Mutating a minibinder against an ArsR family regulator

The target is an ArsR family transcriptional regulator from a candidate division TA06 bacterium, or possibly one domain of it. The site is a largely helical surface formed by stretches near the two ends of its chain.

Target sequence: MEDMVRAFSALGNRRRFKIVVSLLESGGITVGEISRWHRIHQTAASRHLRKLEIAGLVRGEQRGPHVYYSAEVDSSSLAIRSILGIIKRSPKRRVK

The starting binder, 74 residues long: SEEDLVNPAGTDPEIFKFLAPELLKFYAEEADKIKKTNQSKKERKELKEYINAYEAVEKIVPDYKKRLKELLAQ

Co-folded model of the target and the binder:
Amino acid sequence: MEDMVRAFSALGNRRRFKIVVSLLESGGITVGEISRWHRIHQTAASRHLRKLEIAGLVRGEQRGPHVYYSAEVDSSSLAIRSILGIIKRSPKRRVK
Amino acid sequence: SEEDLVNPAGTDPEIFKFLAPELLKFYAEEADKIKKTNQSKKERKELKEYINAYEAVEKIVPDYKKRLKELLAQ
């Protein structure tokens, strides 16, 4: 129940939804790459990624001076796995 | 759009229109498959998980519609 509510809340923002799509396509990308690809400031990208991480949709991993983010496709949560699985297999035009 | 008025933080109704139906369909199909088995202890646990997930999505959908209706009435 809580995982589903948190995930829908986090994904109820078009920017955060598009970031998740990017992470499903290109796993292991930095805040700088997200900032550039989505044309937002790094502080905004960091805030979005934190909200997604709190919801359990993404995970950040520190590697030297950079944090690399990926989608939690192997989450222990059925809700998270199901949501990410559906997004991953959907035509991209549905997300626009 | 009117959905933006419901959530000033930018909730996108297209995500709910897409994601919720696909989740409901998936969970219902998986639960139905298990209901057609002998339902071992493991399978009954899995069935419970799918039913709980289905119900979680259903509760989210009515809350969203209620909040949208309330804001549009202002």
């Amino acid at each position: 129940m809580e995982d589903m509510v948190r995930a829908f809340s986090a994904l109820g923002n078009r920017r955060r939804f598009k970031i998740v799509v990017s992470l499903l396509e290109s796993g292991g990308i930095t805040v700088g790459e997200i900032s550039r690809w989505h044309r937002i400031h790094q502080t905004a990208a960091s805030r979005h990624l934190r909200k997604l991480e709190i919801a359990g949709l993404v995970r950040g991993e520190q590697r030297g001076p950079h944090v690399y983010y990926s989608a939690e496709v192997d989450s222990s949560s059925l809700a998270i796995r199901s949501i990410l699985g559906i997004i991953k297999r959907s035509p991209k035009r549905r997300v626009k | 759009s009117e959905e933006d008025l419901v959530n000033p933080a930018g909730t996108d109704p297209e995500i709910f229109k897409f994601l919720a139906p696909e989740l409901l369909k998936f969970y219902a199909e998986e639960a139905d498959k298990i209901k057609k088995t002998n339902q071992s202890k493991k399978e009954r646990k899995e069935l419970k998980e799918y039913i709980n997930a289905y119900e979680a999505v259903e509760k989210i959908v009515p809350d969203y519609k209620k909040r949208l209706k309330e804001l549009l009435a202002q």

All structures and outcomes here come from computer prediction, and real binding may differ. Each mutant is built on the running best and compared with it. Mutations always refer to the binder.

The first mutant combines Leu23His, Tyr27Phe, Glu49Met and Lys59Leu, and ranks far worse, with no reliable pose. Leu23 normally nestles among the target's Phe8, Ser82, Ile83 and Ile86, a mostly greasy pocket that probably suits histidine poorly. Phenylalanine also lacks the hydroxyl for Tyr27's hydrogen bond to target Ser82. Either could contribute, as could the other mutations.

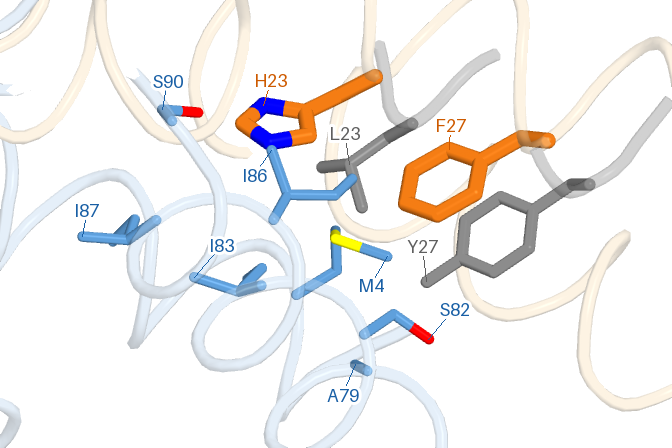
Leu23His and Tyr27Phe overlaid on the earlier pose near target Met4, Ser82, Ile83 and Ile86, with old side chains gray, new ones orange and target residues blue. Throughout, dashed lines are the polar contacts of just the one model drawn; the description keeps to bonds found in a majority of the models.

Phe18Glu with Tyr27Arg is a far poorer predicted binder, and its placement is uncertain. In the starting design, Phe18 lies against target Ile86 and Ser90, and Tyr27 against Met4, Leu78 and Ser82. Putting charges on these largely nonpolar surfaces is plausibly costly.

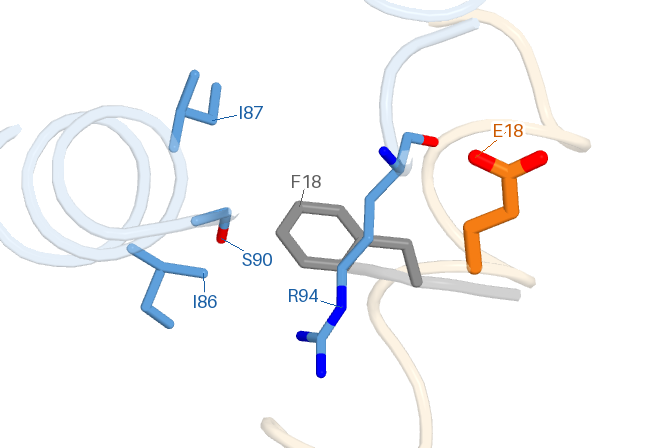
Phe18Glu overlaid on the earlier pose beside target Ile86, Ile87 and Ser90.

Next come Thr11Asp, Phe26Pro, Ala53Val and Ala56Lys, which underperform badly in silico and yield no trustworthy complex. Proline is a natural suspect, since it can break the first helix where Phe26 meets target Ser82. But the set also alters Thr11, whose backbone hydrogen-bonds to target Gly12, and two alanines near target Met4.

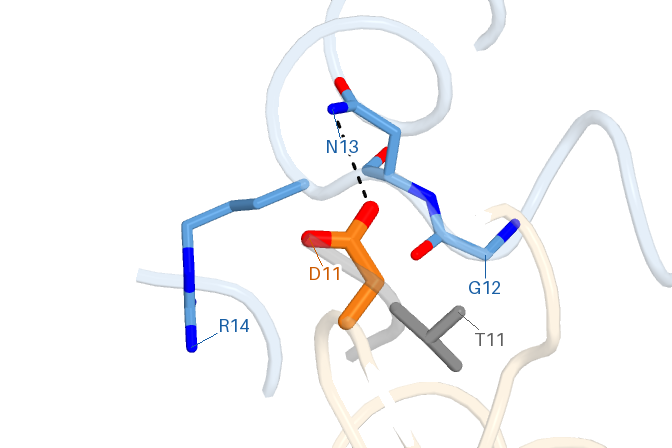
Thr11Asp near target Gly12, Asn13 and Arg14.

Lys17Glu alone ranks about the same. Neither side chain keeps steady contact with the target, which may explain why reversing the charge matters so little, although the binder's Asp12 loses some packing against target Arg14.

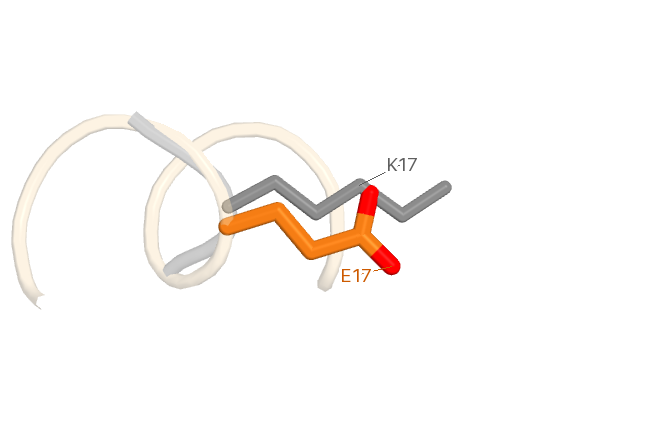
Lys17Glu, with no target residue close enough to draw.

Ile15Val, Phe16Tyr, Phe18Leu and Glu22Gln together leave the ranking essentially unchanged, though the pose shifts. Val15 keeps target Phe17 and adds Leu11, Tyr16 stays against Phe8, and Gln22 stays against Ile86. Leu18 trades Ile86 and Ser90 for Phe17. These conservative swaps appear tolerable as a group, but the starting design remains the running best.

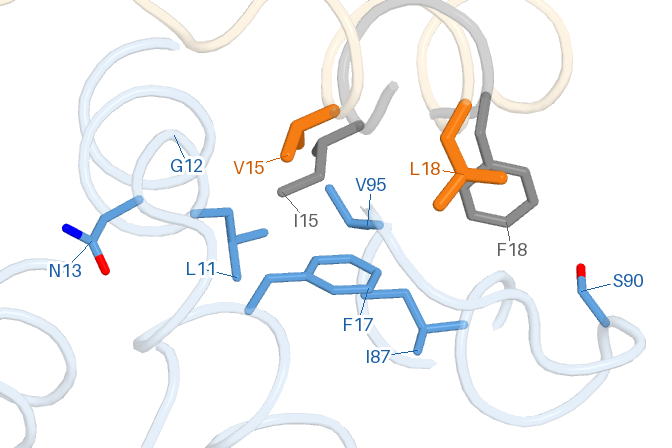
Phe18Leu and Ile15Val near target Leu11, Phe17, Ile87 and Ser90.

On its own, Tyr27His ranks far worse. Histidine still touches and hydrogen-bonds to target Ser82, but loses Met4 and Leu78, while the binder's Leu19 slips off target Ile83. The hydrogen bond is therefore not enough. Tyrosine seems to supply both a polar tip and a broad hydrophobic ring, a combination also missing from the earlier phenylalanine and arginine.

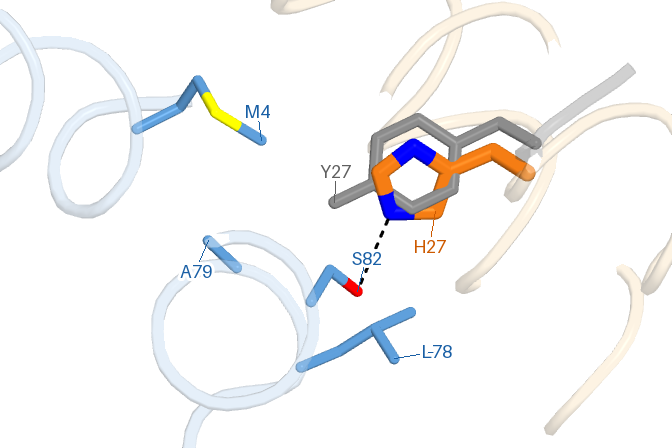
Tyr27His beside target Met4, Leu78 and Ser82.

Pairing Ala53Trp with Ile60Phe gives a much poorer predicted binder that cannot be placed with confidence. Ala53 only grazes target Met4 and Leu78, while Ile60 fits against Met4, Val5 and Phe8. Larger rings may crowd the second helix's side of the interface, though their separate effects are unknown.

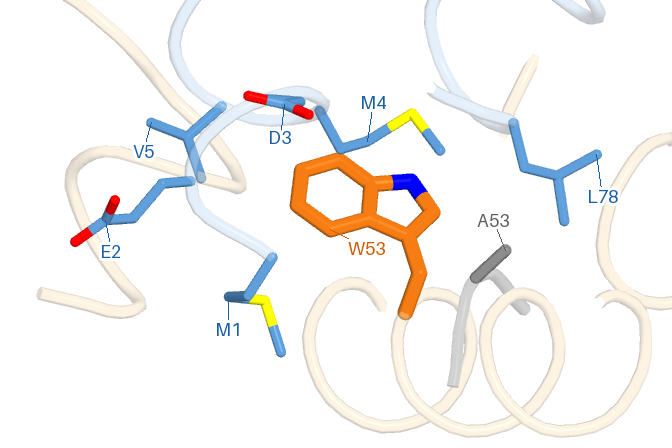
Ala53Trp overlaid on the earlier pose near target Met4 and Leu78.

The mutant carrying Leu5Val and Pro21Thr outperforms the starting design in silico and becomes the running best. Neither position holds a steady target contact before or after. Elsewhere, the binder's Leu19 exchanges target Ile83 for Leu11. Removing a proline might relax the first helix, but the contacts do not establish a cause.

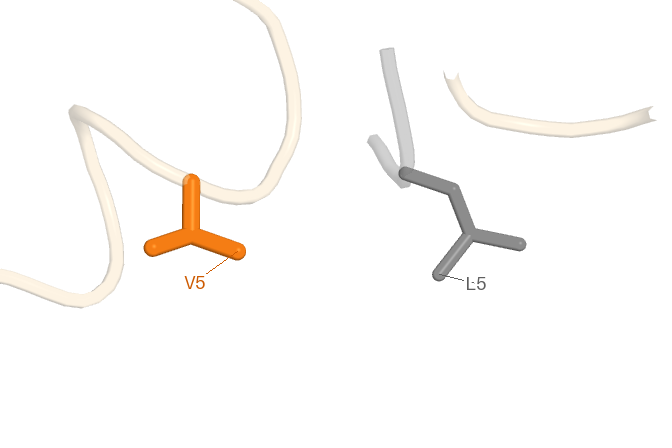
Leu5Val, with the old binder overlaid on the new pose and no target residue close enough to draw.

With Phe18Ile and Glu22Ile, the design ranks far worse and has no dependable pose. Phe18 had been spanning target Phe17, Ile86, Ile87 and Ser90, with Glu22 alongside Ile86. Since leucine was tolerated at 18, losing the ring is an incomplete explanation. Isoleucine branches close to the backbone and may fit awkwardly at either position.

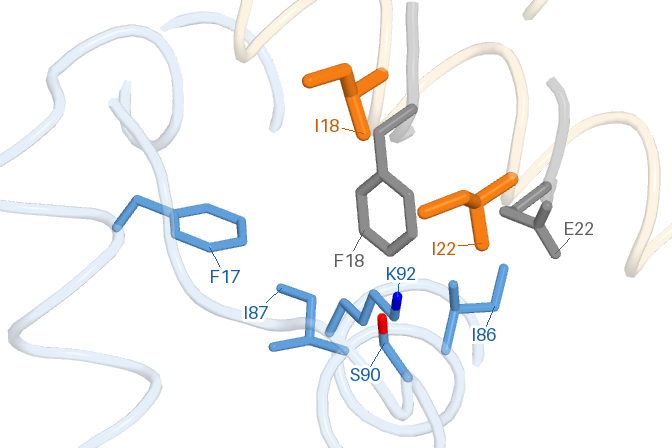
Phe18Ile and Glu22Ile near target Phe17, Ile86, Ile87 and Ser90.

Gly10Lys makes a better predicted binder and is carried forward. The lysine itself merely brushes target Gly12. However, the binder's Val6 now rests against target Val5 and Phe8, while Ala56 loses target Met4 and Asp4 approaches the like-charged target Glu2. Replacing a flexible glycine may settle the opening loop onto the hydrophobic surface.

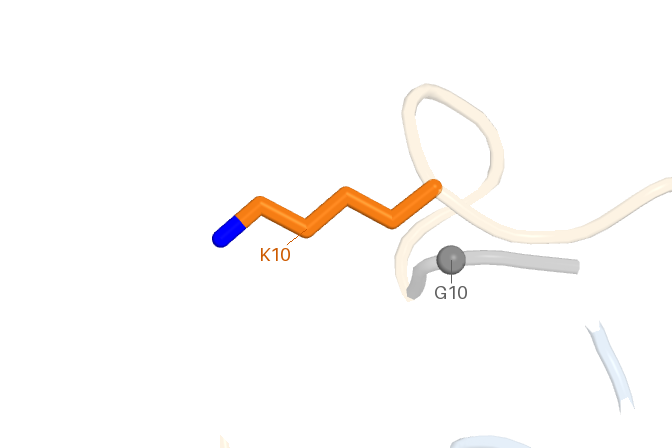
Gly10Lys, with no target residue close enough to draw.

Glu3Pro plus Glu22Gly ranks worse. Position 3 loses its faint contact with target Val5, and glycine gives up most of the contact with target Ile86. The binder's Asp12 and Ala20 also lose packing against target Arg14 and Phe8, respectively, suggesting a wider loosening.

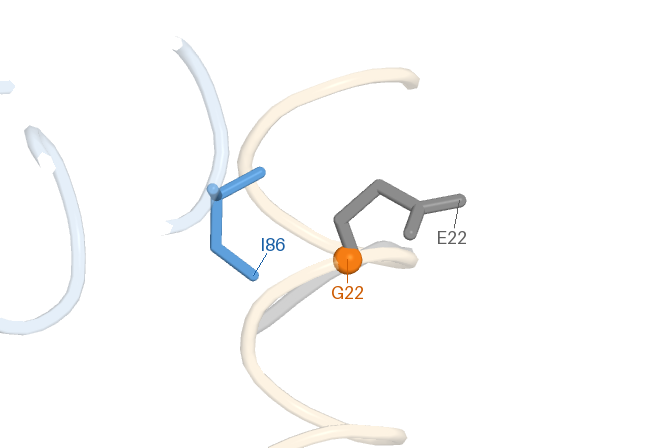
Glu22Gly beside target Ile86.

The combination of Asp4Asn, Asn7Asp, Ala31Ile and Glu46Gln ranks better, and all four enter the running best. Neutral Asn4 sits lightly by target Glu2 and Val5, removing the close pairing of negative charges. That relief is a plausible reason, since the other three positions have no steady target contact, but it is not tested separately.

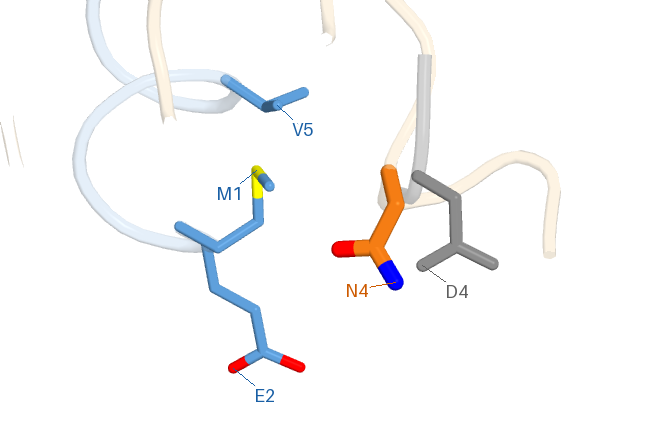
Asp4Asn near target Met1, Glu2 and Val5.

Ile31Ala, Asn52Lys, Glu55Lys and Ala56Val perform about level with the running best in silico and are not kept. Val56 reaches target Met4 as well as Met1, without a net benefit. The other positions stay off the interface, and the harmless return to Ala31 hints that isoleucine was not central to the previous gain.

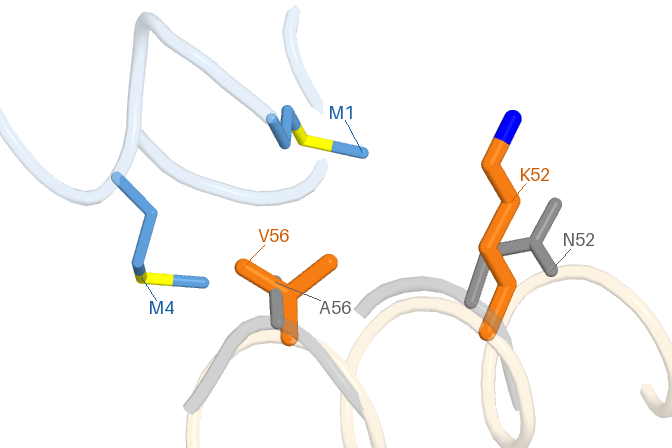
Ala56Val and Asn52Lys, shown with target Met1 and Met4.

Val5Gln with Thr21Ser makes no appreciable difference to the ranking. Binder position 5 only skims target Val5 either way, position 21 stays clear, and Asn4 picks up target Met1. Both mutated positions seem to have some freedom.

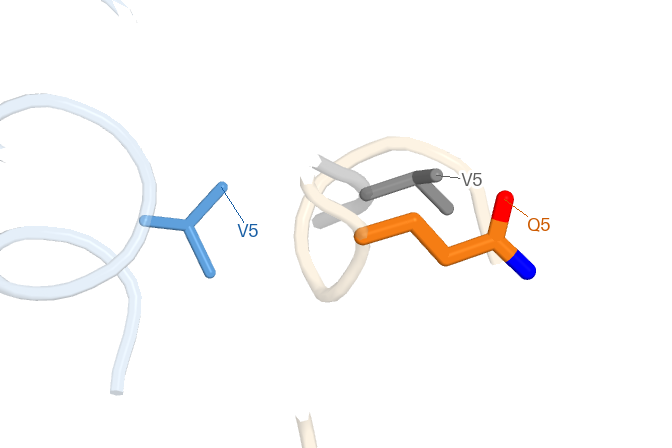
The binder's Val5Gln beside the target's Val5.

A mutant with Lys10Arg, Asp12Ile, Phe16Tyr and Ala20Gly underperforms in silico, and its pose shifts. Ile12 cannot form the salt bridge to target Arg14, and its backbone hydrogen bond to target Gly12 also disappears. Gly20 hardly reaches target Phe8, and the binder's Val6 leaves target Val5 and Phe8. Gains include Arg10 meeting target Phe17 and Tyr16 hydrogen-bonding to the Phe8 backbone, but the losses apparently outweigh them.

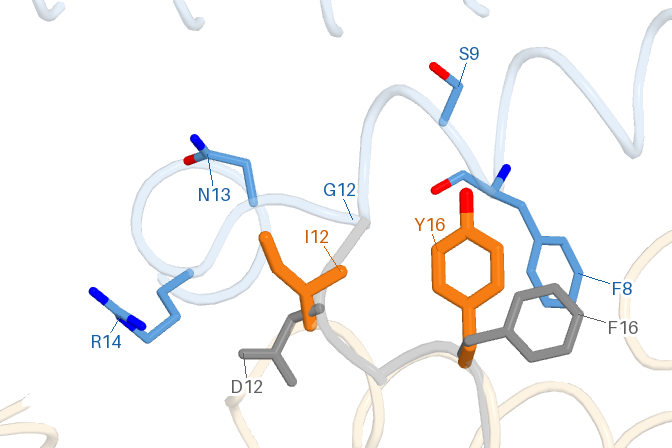
Asp12Ile and Phe16Tyr near target Phe8, Gly12 and Arg14.

Glu2Pro with Glu22Gly ranks about the same. Position 2 stays away from the target, and Gly22 again nearly lets go of target Ile86, while the binder's Ile60 moves from target Phe8 to Met1 and Met4. The Glu22 side chain thus looks dispensable here. This casts suspicion on Glu3Pro in the earlier pairing, although the running best has changed since then.

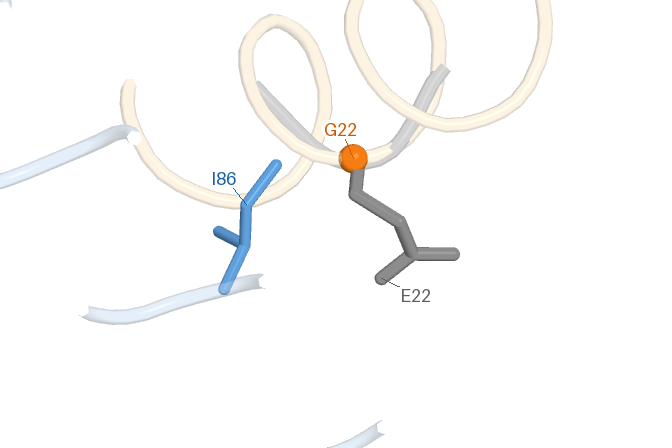
Glu22Gly next to target Ile86.

Glu14Gln and Lys59Arg give a comparable predicted binder, and the running best stands. Gln14 loses a salt bridge to target Arg14, while Arg59 keeps the contact with target Met1. That bridge may be expendable because the binder's Asp12 already pairs with the same arginine.

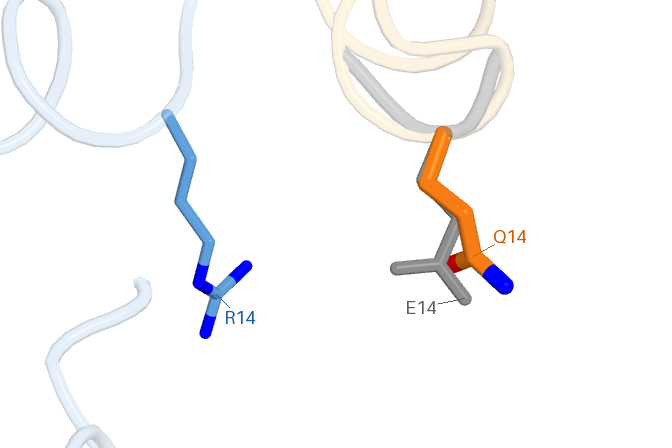
Glu14Gln near target Arg14.

The overall best carries Asp4Asn, Leu5Val, Asn7Asp, Gly10Lys, Pro21Thr, Ala31Ile and Glu46Gln. It ranks far better than the starting design and has a confidently predicted interface.

Its sequence: SEENVVDPAKTDPEIFKFLATELLKFYAEEIDKIKKTNQSKKERKQLKEYINAYEAVEKIVPDYKKRLKELLAQ

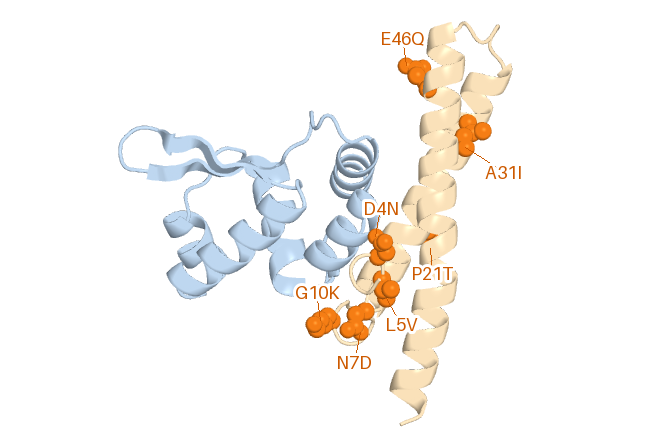
The final complex, with the target pale blue, the binder pale orange and side chains that differ from the start shown as orange spheres.

For this target, the predictions favor a hydrophobic face on the binder's first helix. Ile15, Phe16, Phe18, Leu19, Ala20 and Leu23 cover target Phe8, Leu11, Phe17, Ile83, Ile86 and Ile87, and some conservative swaps are tolerated. Position 27 has the clearest preference, a tyrosine that both reaches target Met4 and hydrogen-bonds to Ser82, with Phe26 alongside. On the second helix, Tyr50 meets target Leu78, while modest aliphatic side chains at 56, 57 and 60 cover target Met1, Met4 and Phe8.

In the opening loop, the predictions favor lysine over glycine at 10, with Val6 against target Val5 and Phe8. They also lean toward a neutral residue at 4, near target Glu2, and an aspartate at 12 to engage target Gly12 and Arg14. Histidine at 27 is the one change shown to be harmful alone. Grouped mutations further caution against charged or polar replacements in the hydrophobic core, proline at 26 or 3, paired isoleucines at 18 and 22, and bulky rings at 53 and 60.